# Fitting a minibinder to the S23 ribosomal protein

A phenylalanine ring juts from a helix of the S23 ribosomal protein, and two helices of a 75-residue minibinder meet over it. All structures and effects on binding here are computed rather than measured, so they may be mistaken.

Target sequence: MKRHNYKNLKIWSIGIEIVDMVFIMTEKFPKEEKFGLISQINRCSISIPSNIAEGSSRSDKSFSHFIDIALGSSFELETQMIIAFKRKDITQEELNNIEEKLAEFQKMTMSFQNKL

Starting binder: DDDDDDDDESDSEKVARMIRNIRKIFADILQNLGKIIELMGIDPESEEGKKLHAEAEAILDEMEFAAIRAVLQSN

The predicted pose of the binder on its target:
Amino acid sequence: MKRHNYKNLKIWSIGIEIVDMVFIMTEKFPKEEKFGLISQINRCSISIPSNIAEGSSRSDKSFSHFIDIALGSSFELETQMIIAFKRKDITQEELNNIEEKLAEFQKMTMSFQNKL
Amino acid sequence: DDDDDDDDESDSEKVARMIRNIRKIFADILQNLGKIIELMGIDPESEEGKKLHAEAEAILDEMEFAAIRAVLQSN
Repeated sequence: MKRHNYKNLKIWSIGIEIVDMVFIMTEKFPKEEKFGLISQINRCSISIPSNIAEGSSRSDKSFSHFIDIALGSSFELETQMIIAFKRKDITQEELNNIEEKLAEFQKMTMSFQNKL
Repeated sequence: DDDDDDDDESDSEKVARMIRNIRKIFADILQNLGKIIELMGIDPESEEGKKLHAEAEAILDEMEFAAIRAVLQSN
């Protein structure tokens, strides 16, 4: 087992891209009312690649469990982004971009999990 | 004793497990939805909070169906 195998996984790389997109978006949130929300959204995004990385060093059964956690975080993040859009914290273009990336992650990750 | 067959799960058993896990994921998100709304500065029990909860719940239902469909169509 190699410690950098997860860095070669496309699902990990997409997860890192999602984190970057989220941090860029939450930088723009109204700071006076949003510190707790910004923290929650950012941590939710980080959970995605972090659980892929953690699971990649384990048995396939255990990896599948960590993938479930990463998928859960991706669906929760998508919910948070839609709510942020409804509150006008992000633009329609920002929502479309992150939803496209989340959908790519979710589909690729479920396919990867099915092969474990 | 539930580990006796864990090496070779059938394709239908794997699909069932994946769908069960998806349902659990969305149930957990729904359970926490009030906390998300509260973090946004809205009382979840207010008229606005209840409306937002209902809208988010409908969105979650759509996402859950899409995820389950994706699993079924790949198998």

That ring, target Phe75, touches Phe26 and Ile29 on binder helix 2 and Ala67 on helix 3. On one side, binder Met40 lies against target Leu37, Ile83 and Ala84. On the other, binder Met18 meets target Met110 and Asn114. Each candidate is made from the running best, initially this starting binder, and compared with it.

## Helix 2 and the acidic first helix

Candidate 1. What does M18Y/I25V/I29K, all on helix 2, do?

Result: It scores far below the start and is dropped. The original side chains cover target Met110 and Asn114 (Met18), Gly72 (Ile25), and Phe75 and Glu76 (Ile29). The candidate cannot be placed reliably, so its contacts are unknown. Burying a charged lysine beside the target's ring may be costly, but the other replacements could share the blame.

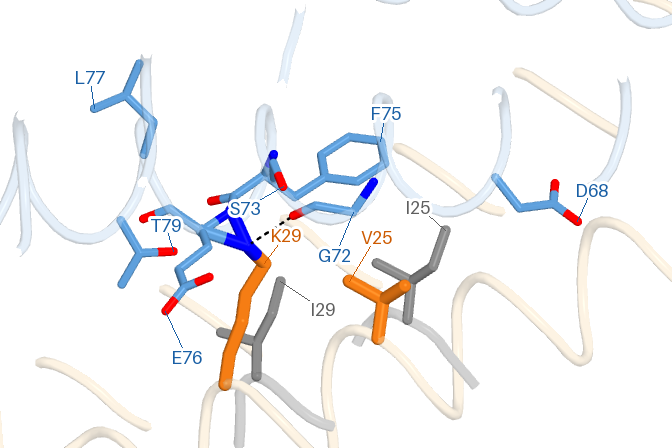
I29K and I25V near target Gly72, Phe75 and Glu76, with old side chains gray, new ones orange and target residues blue. Only one of the repeated predictions is pictured each time, with dashes for its possible hydrogen bonds; the text counts only contacts that most of the models share.

Candidate 2. How does D7A/I25H/M40F compare with the start?

Result: The calculation strongly favors it, and it becomes the running best. Where Ile25 touches only target Gly72, His25 also reaches Phe75 and hydrogen-bonds to the side chain and backbone of Asp68, which loses its bond to binder Asn21. Phe40 keeps methionine's packing partners and adds target Gln80 and Arg87, giving up a backbone hydrogen bond to the latter. Position 7 has no lasting contact either way. The new rings probably suit their sites, one polar and one largely nonpolar, though their contributions cannot be separated.

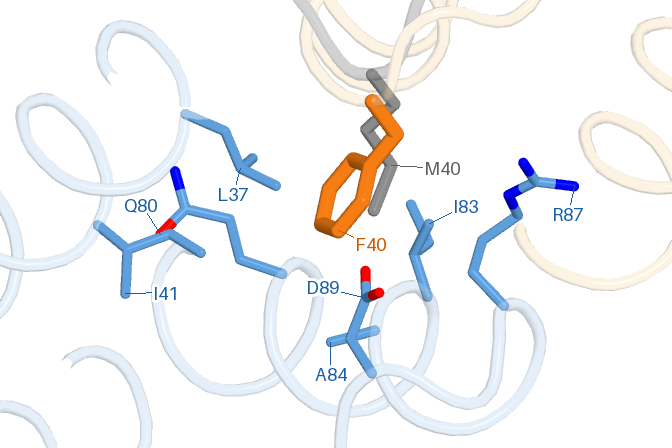
M40F among target Leu37, Gln80, Ile83, Ala84 and Arg87.

Candidate 3. What follows from D5W/L52E, on helices 1 and 3?

Result: It scores about level with the running best and is not kept. Unlike Asp5, Trp5 reaches target Lys61 and Ser64, with a backbone hydrogen bond to Lys61. Glu52 trades leucine's packing against target Lys86 for a salt bridge. Such contacts may only repay the cost of displacing water.

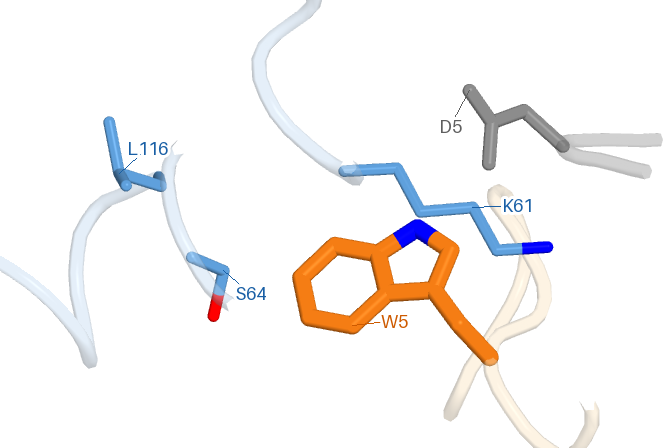
D5W beside target Lys61 and Ser64, with the old binder laid onto the new pose.

## The central target helix, from Asp68 to Arg87

Candidate 4. How do the glutamines of H25Q/M63Q fare?

Result: They are expected to hurt greatly and are discarded. Gln25 retains the bond to target Asp68's backbone but loses the one to its side chain, along with the packing on Asp68 and Phe75. Gln63 hydrogen-bonds to target Glu78, yet also leaves Phe75. Uncovering that ring plausibly outweighs the new polar contacts.

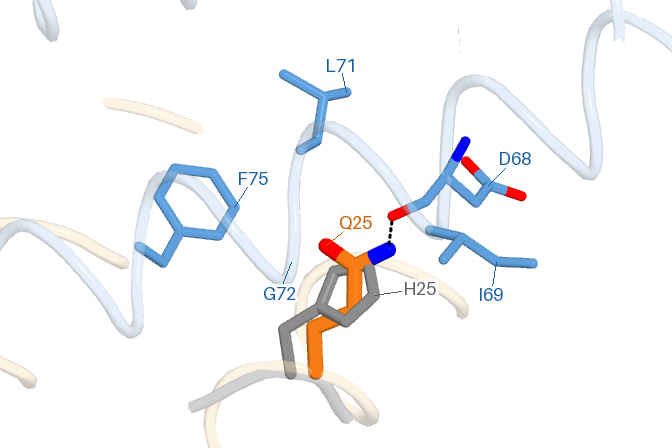
H25Q with target Asp68, Gly72 and Phe75.

Candidate 5. What happens with the nonpolar replacements I36M/L60V?

Result: The calculation has no clear preference, so the running best stands. On helix 2, Ile36 only grazes the target, whereas the longer Met36 rests on its Thr79, Gln80 and Ile83. On helix 3, Val60 preserves leucine's contact with target Thr79. A gain from methionine might be offset by the smaller valine, or both may matter little.

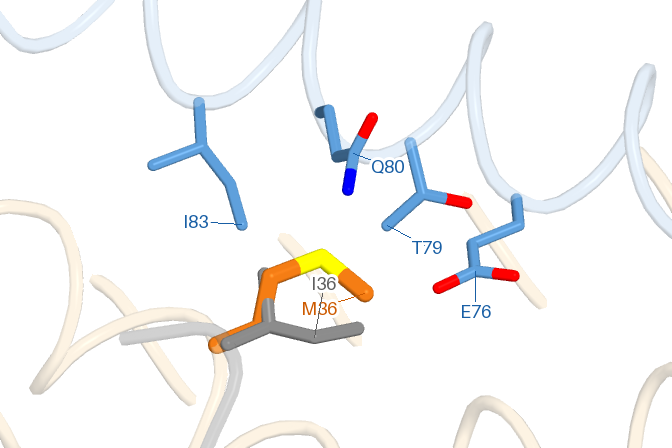
I36M facing target Thr79, Gln80 and Ile83.

Candidate 6. Where does F26L/F40I/L52M fall?

Result: It scores far below the running best and is set aside. No dependable complex emerges. It removes the binder rings that lie against target Phe75 and the Leu37/Ile83/Ala84 patch, and alters the residue beside target Lys86. All the replacements are hydrophobic, which suggests that size and shape matter as well as greasiness.

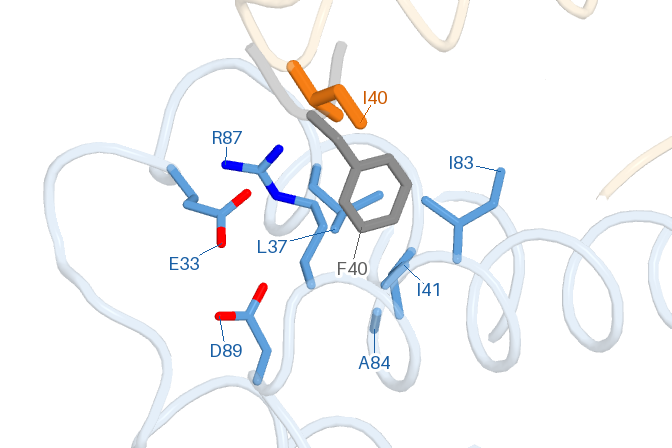
F40I near target Leu37, Ile83, Ala84 and Arg87.

Candidate 7. What is the effect of I22H/A70S, on helices 2 and 3?

Result: The pair is strongly disfavored by the calculation and is not adopted. His22 packs against target Phe75 and Met110, which Ile22 only brushes, and position 70 remains at the fringe of Met110. These contacts do not explain the loss. Polar groups may be poorly tolerated in these nonpolar surroundings.

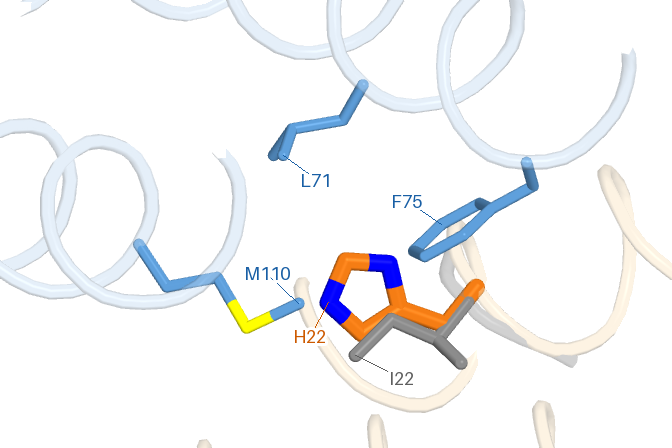
I22H beside target Leu71, Phe75 and Met110.

## Around target Leu37

Candidate 8. How does I36M/L39A, on helix 2, compare?

Result: It scores above the running best and takes its place. Met36 again turns a glancing contact into packing on target Thr79, Gln80 and Ile83, while Ala39 largely withdraws from target Leu37 and Gln40. A flexible methionine plausibly fills the gap better than branched isoleucine. The difference from candidate 5 could come from keeping Leu60, trimming Leu39, or both.

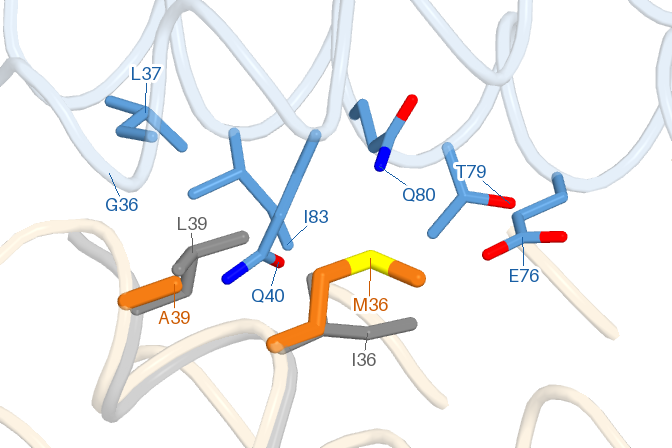
I36M and L39A with target Leu37, Gln40, Thr79, Gln80 and Ile83.

Candidate 9. What comes of F26Y/F40D/L60F?

Result: It is expected to hurt severely and is dropped. The model finds no convincing placement. Aspartate puts a charge where Phe40 covers target Leu37, Ile83 and Ala84, a likely penalty. An added hydroxyl near target Phe75 or a bulkier residue at target Thr79 could also contribute.

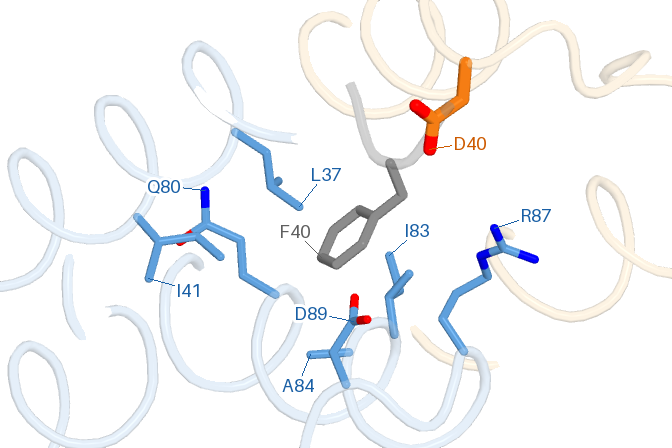
F40D near target Leu37, Ile83 and Arg87, with the variant laid onto the earlier design's pose.

## The face of helix 3

Candidate 10. What does the calculation make of L52M/A67F?

Result: It disfavors the pair, leaving the running best unchanged. Phe67 keeps alanine's contact with target Phe75 and extends to Gln106 and Met110, but binder Met18 and Val71 lose their hold on Met110. The large ring may simply displace existing packing. Meanwhile, position 52 shifts from target Lys86 to Ile83 and Arg87.

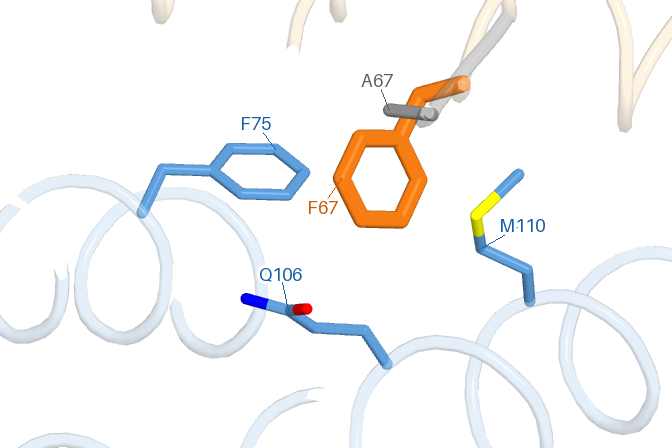
A67F with target Phe75, Gln106 and Met110.

Candidate 11. How does E13Q/A39P/M63K fare?

Result: It is expected to make little difference and is not carried forward. Lys63 gives up methionine's contact with target Phe75 and forms salt bridges with Glu78 and Glu99. Pro39 settles against target Leu37, position 13 stays out of contact, and binder Met36 loses target Ile83. The charge pairing and lost packing may cancel.

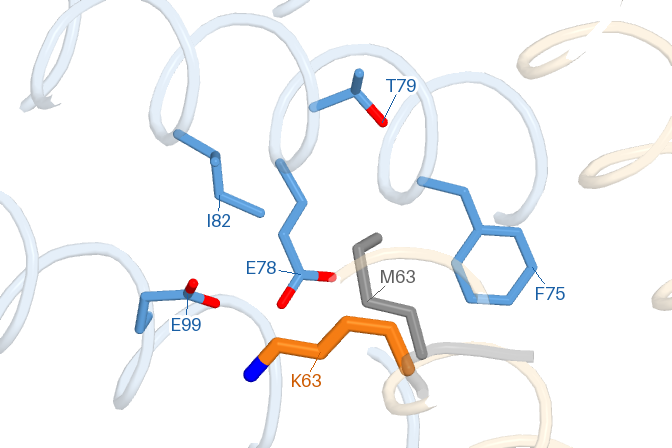
M63K near target Phe75, Glu78 and Glu99.

Candidate 12. What about D4W/R17T/L60H, spread over all three helices?

Result: This candidate scores far below the running best and is discarded. None of the new side chains holds a contact. Gone are Asp4's salt bridge to target Lys61, Arg17's light touch on target Ser64, and Leu60's packing on target Thr79. The last is the most central and so a plausible cause, though it is not tested alone.

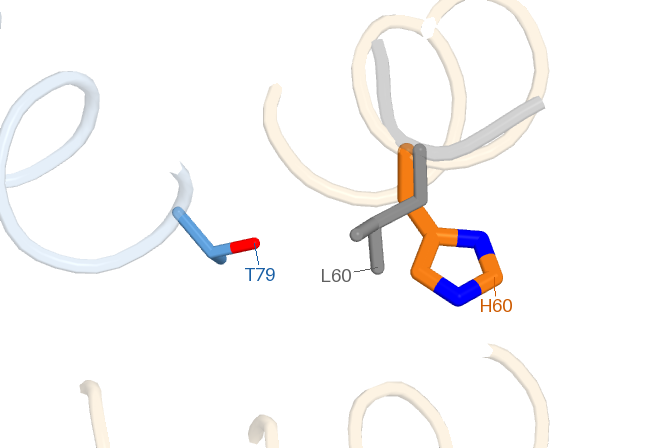
L60H opposite target Thr79.

## Target Asp68 and the patch beside Arg87

Candidate 13. How does H25R/E48W/N75Y change the prediction?

Result: The set is expected to hurt and is not kept. Arg25 touches target Ile69 and Gly72 but lacks histidine's bonds to Asp68 and its contact with Phe75, so an opposite charge nearby does not ensure pairing. On helix 3, Trp48 replaces a salt bridge to target Arg87 with packing. The binder's terminal Tyr75 keeps asparagine's contacts with target Asn114. The lost polar interactions seem the likeliest cost.

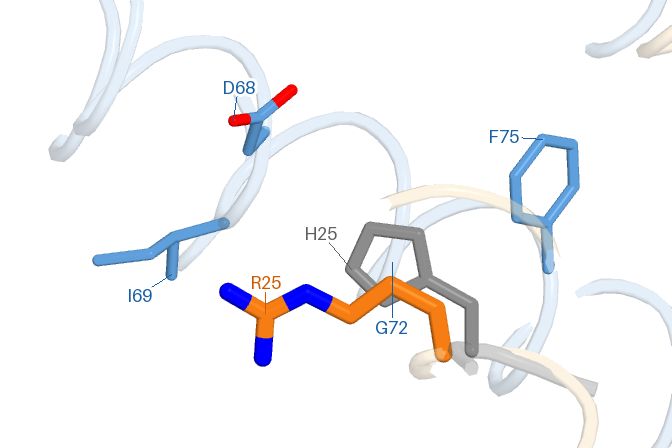
H25R beside target Asp68, Ile69, Gly72 and Phe75.

Candidate 14. Where does R17F/A39S/F40M, on helix 2, land?

Result: It scores below the running best, which stays. Met40 still covers target Leu37, Ile83 and Ala84 and regains the backbone bond to Arg87, but lacks the ring's packing on Gln80 and Arg87. Phe17 loses a faint contact with target Ser64, and Ser39 is as peripheral as alanine. As in candidate 2, the outcome is consistent with a preference for Phe40.

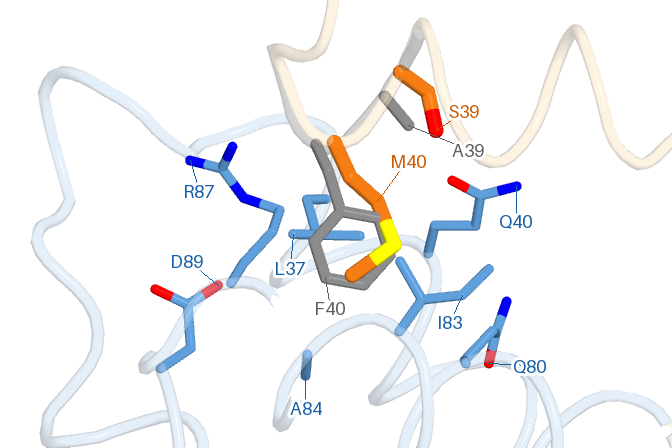
F40M and A39S with target Leu37, Gln40, Ile83 and Arg87.

Candidate 15. What does N21K/L60A do?

Result: The calculation heavily disfavors it, and it is dropped. On helix 2, Lys21 lies against target Asp68 as asparagine does, without forming a salt bridge. Ala60 no longer reaches target Thr79, and binder Phe40 loses target Gln80. Position 60 may need a medium-sized aliphatic group, since of its replacements only valine appears in a candidate that holds level.

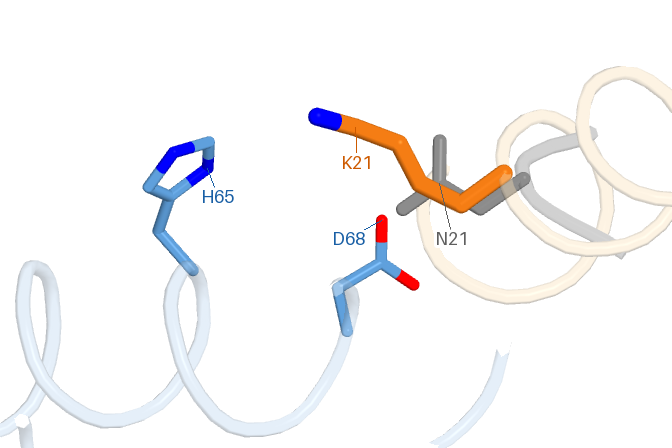
N21K near target His65 and Asp68.

Candidate 16. How does D4T/A39I/F40Y compare?

Result: It is expected to hurt, so the running best remains. Tyr40 keeps most of phenylalanine's packing and hydrogen-bonds to target Gln80's backbone, while Ile39 reaches target Leu37. However, binder Met36 leaves target Thr79, Gln80 and Ile83 for Glu76, perhaps crowded by its larger neighbors. Thr4 also forfeits the salt bridge to target Lys61.

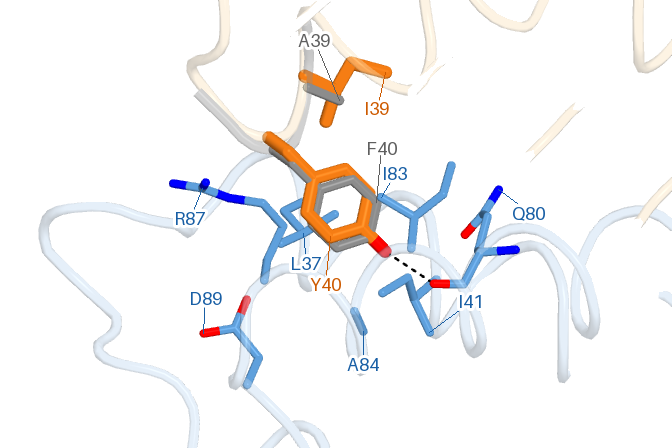
F40Y and A39I among target Leu37, Gln80, Ile83 and Arg87.

## The binder's loops and adjoining helices

Candidate 17. What follows from I42W/E55Q, in the connecting loop and helix 3?

Result: The pair scores below the running best and is set aside. Trp42 touches target Arg87 just as isoleucine does, but binder Glu48 loses its salt bridge to that arginine. Neutral Gln55 gives up the bridge to target Lys86. Although binder Phe40 gains contacts, this basic stretch appears to prefer acidic partners.

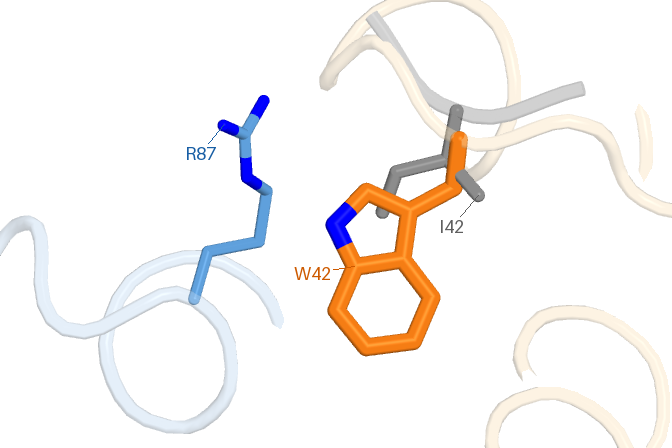
I42W beside target Arg87.

Candidate 18. What is the effect of A56V/M63K/S74L, on helix 3 and the tail?

Result: It is favored by the calculation and becomes the running best. Val56 reaches target Lys86, which alanine does not. Leu74 lies across target Met110, Ser111 and Asn114, where serine only skims Asn114. Lys63 again exchanges target Phe75 for salt bridges to Glu78 and Glu99. Since candidate 11 includes M63K without a net gain, the added nonpolar packing may matter, but no replacement is isolated.

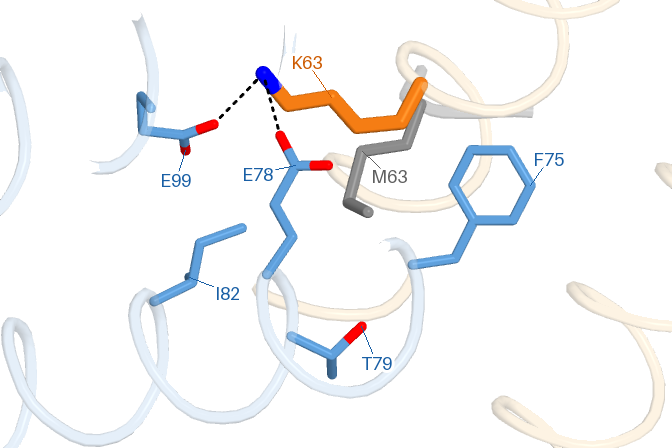
M63K with target Phe75, Glu78, Ile82 and Glu99.

Candidate 19. How does N21Y/G41E/I42G fare?

Result: It scores far below the running best and is not adopted. Its position on the target is uncertain. Tyrosine may be too bulky where Asn21 meets target Asp68, and Gly42 lacks the side chain that rests on target Arg87. Binder Gly41 has no lasting contact, but its flexibility may help the loop turn.

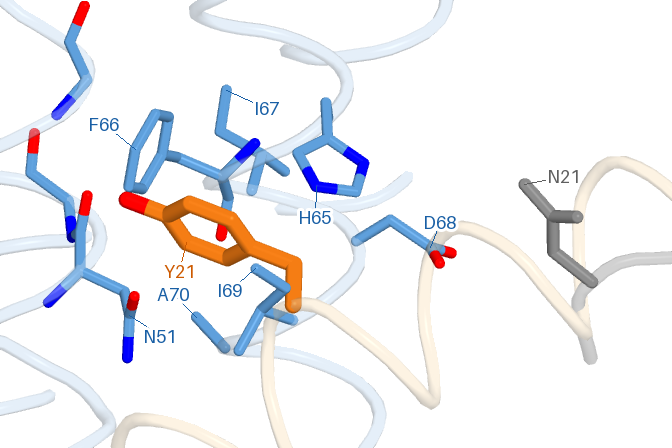
N21Y near target His65, Asp68 and Ile69, with the variant laid onto the earlier design's pose.

## The whole interface

Candidate 18 is the overall best and scores far above the start, with a confidently predicted interface. It carries D7A/I25H/M40F, I36M/L39A and A56V/M63K/S74L.

Final binder: DDDDDDADESDSEKVARMIRNIRKHFADILQNLGKMIEAFGIDPESEEGKKLHAEVEAILDEKEFAAIRAVLQLN

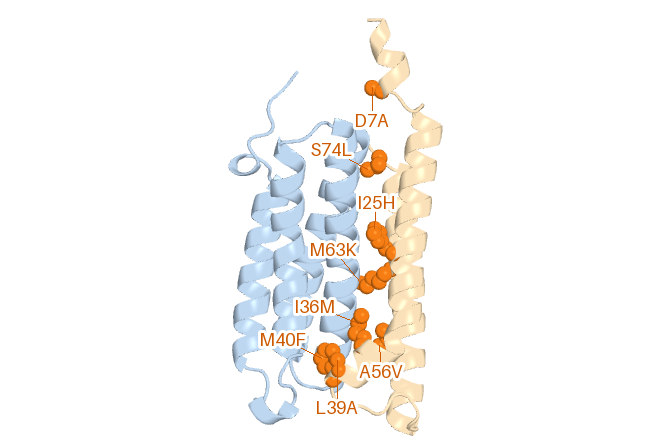
The final complex, with the target pale blue, the binder pale orange and side chains that differ from the start as orange spheres.

Because the replacements come in groups, preferences at single positions are inferences. The predictions favor a nonpolar center: binder Phe26, Ile29 and a small Ala67 around target Phe75, with binder Met36 and Leu60 over target Thr79. They favor phenylalanine at binder position 40 for the target's Leu37/Ile83/Ala84 patch, and histidine at 25, which both bonds to target Asp68 and touches Phe75. Binder Met18, Val71 and Leu74 cover target Met110.

At the edges, the favored design matches charges: binder Glu48 and Glu55 face target Arg87 and Lys86, and binder Lys63 faces target Glu78 and Glu99. The predictions argue against polar groups at binder positions 22, 29 and 60, against replacing His25, Phe26 or Phe40, and against added bulk that gains a contact by dislodging a neighbor.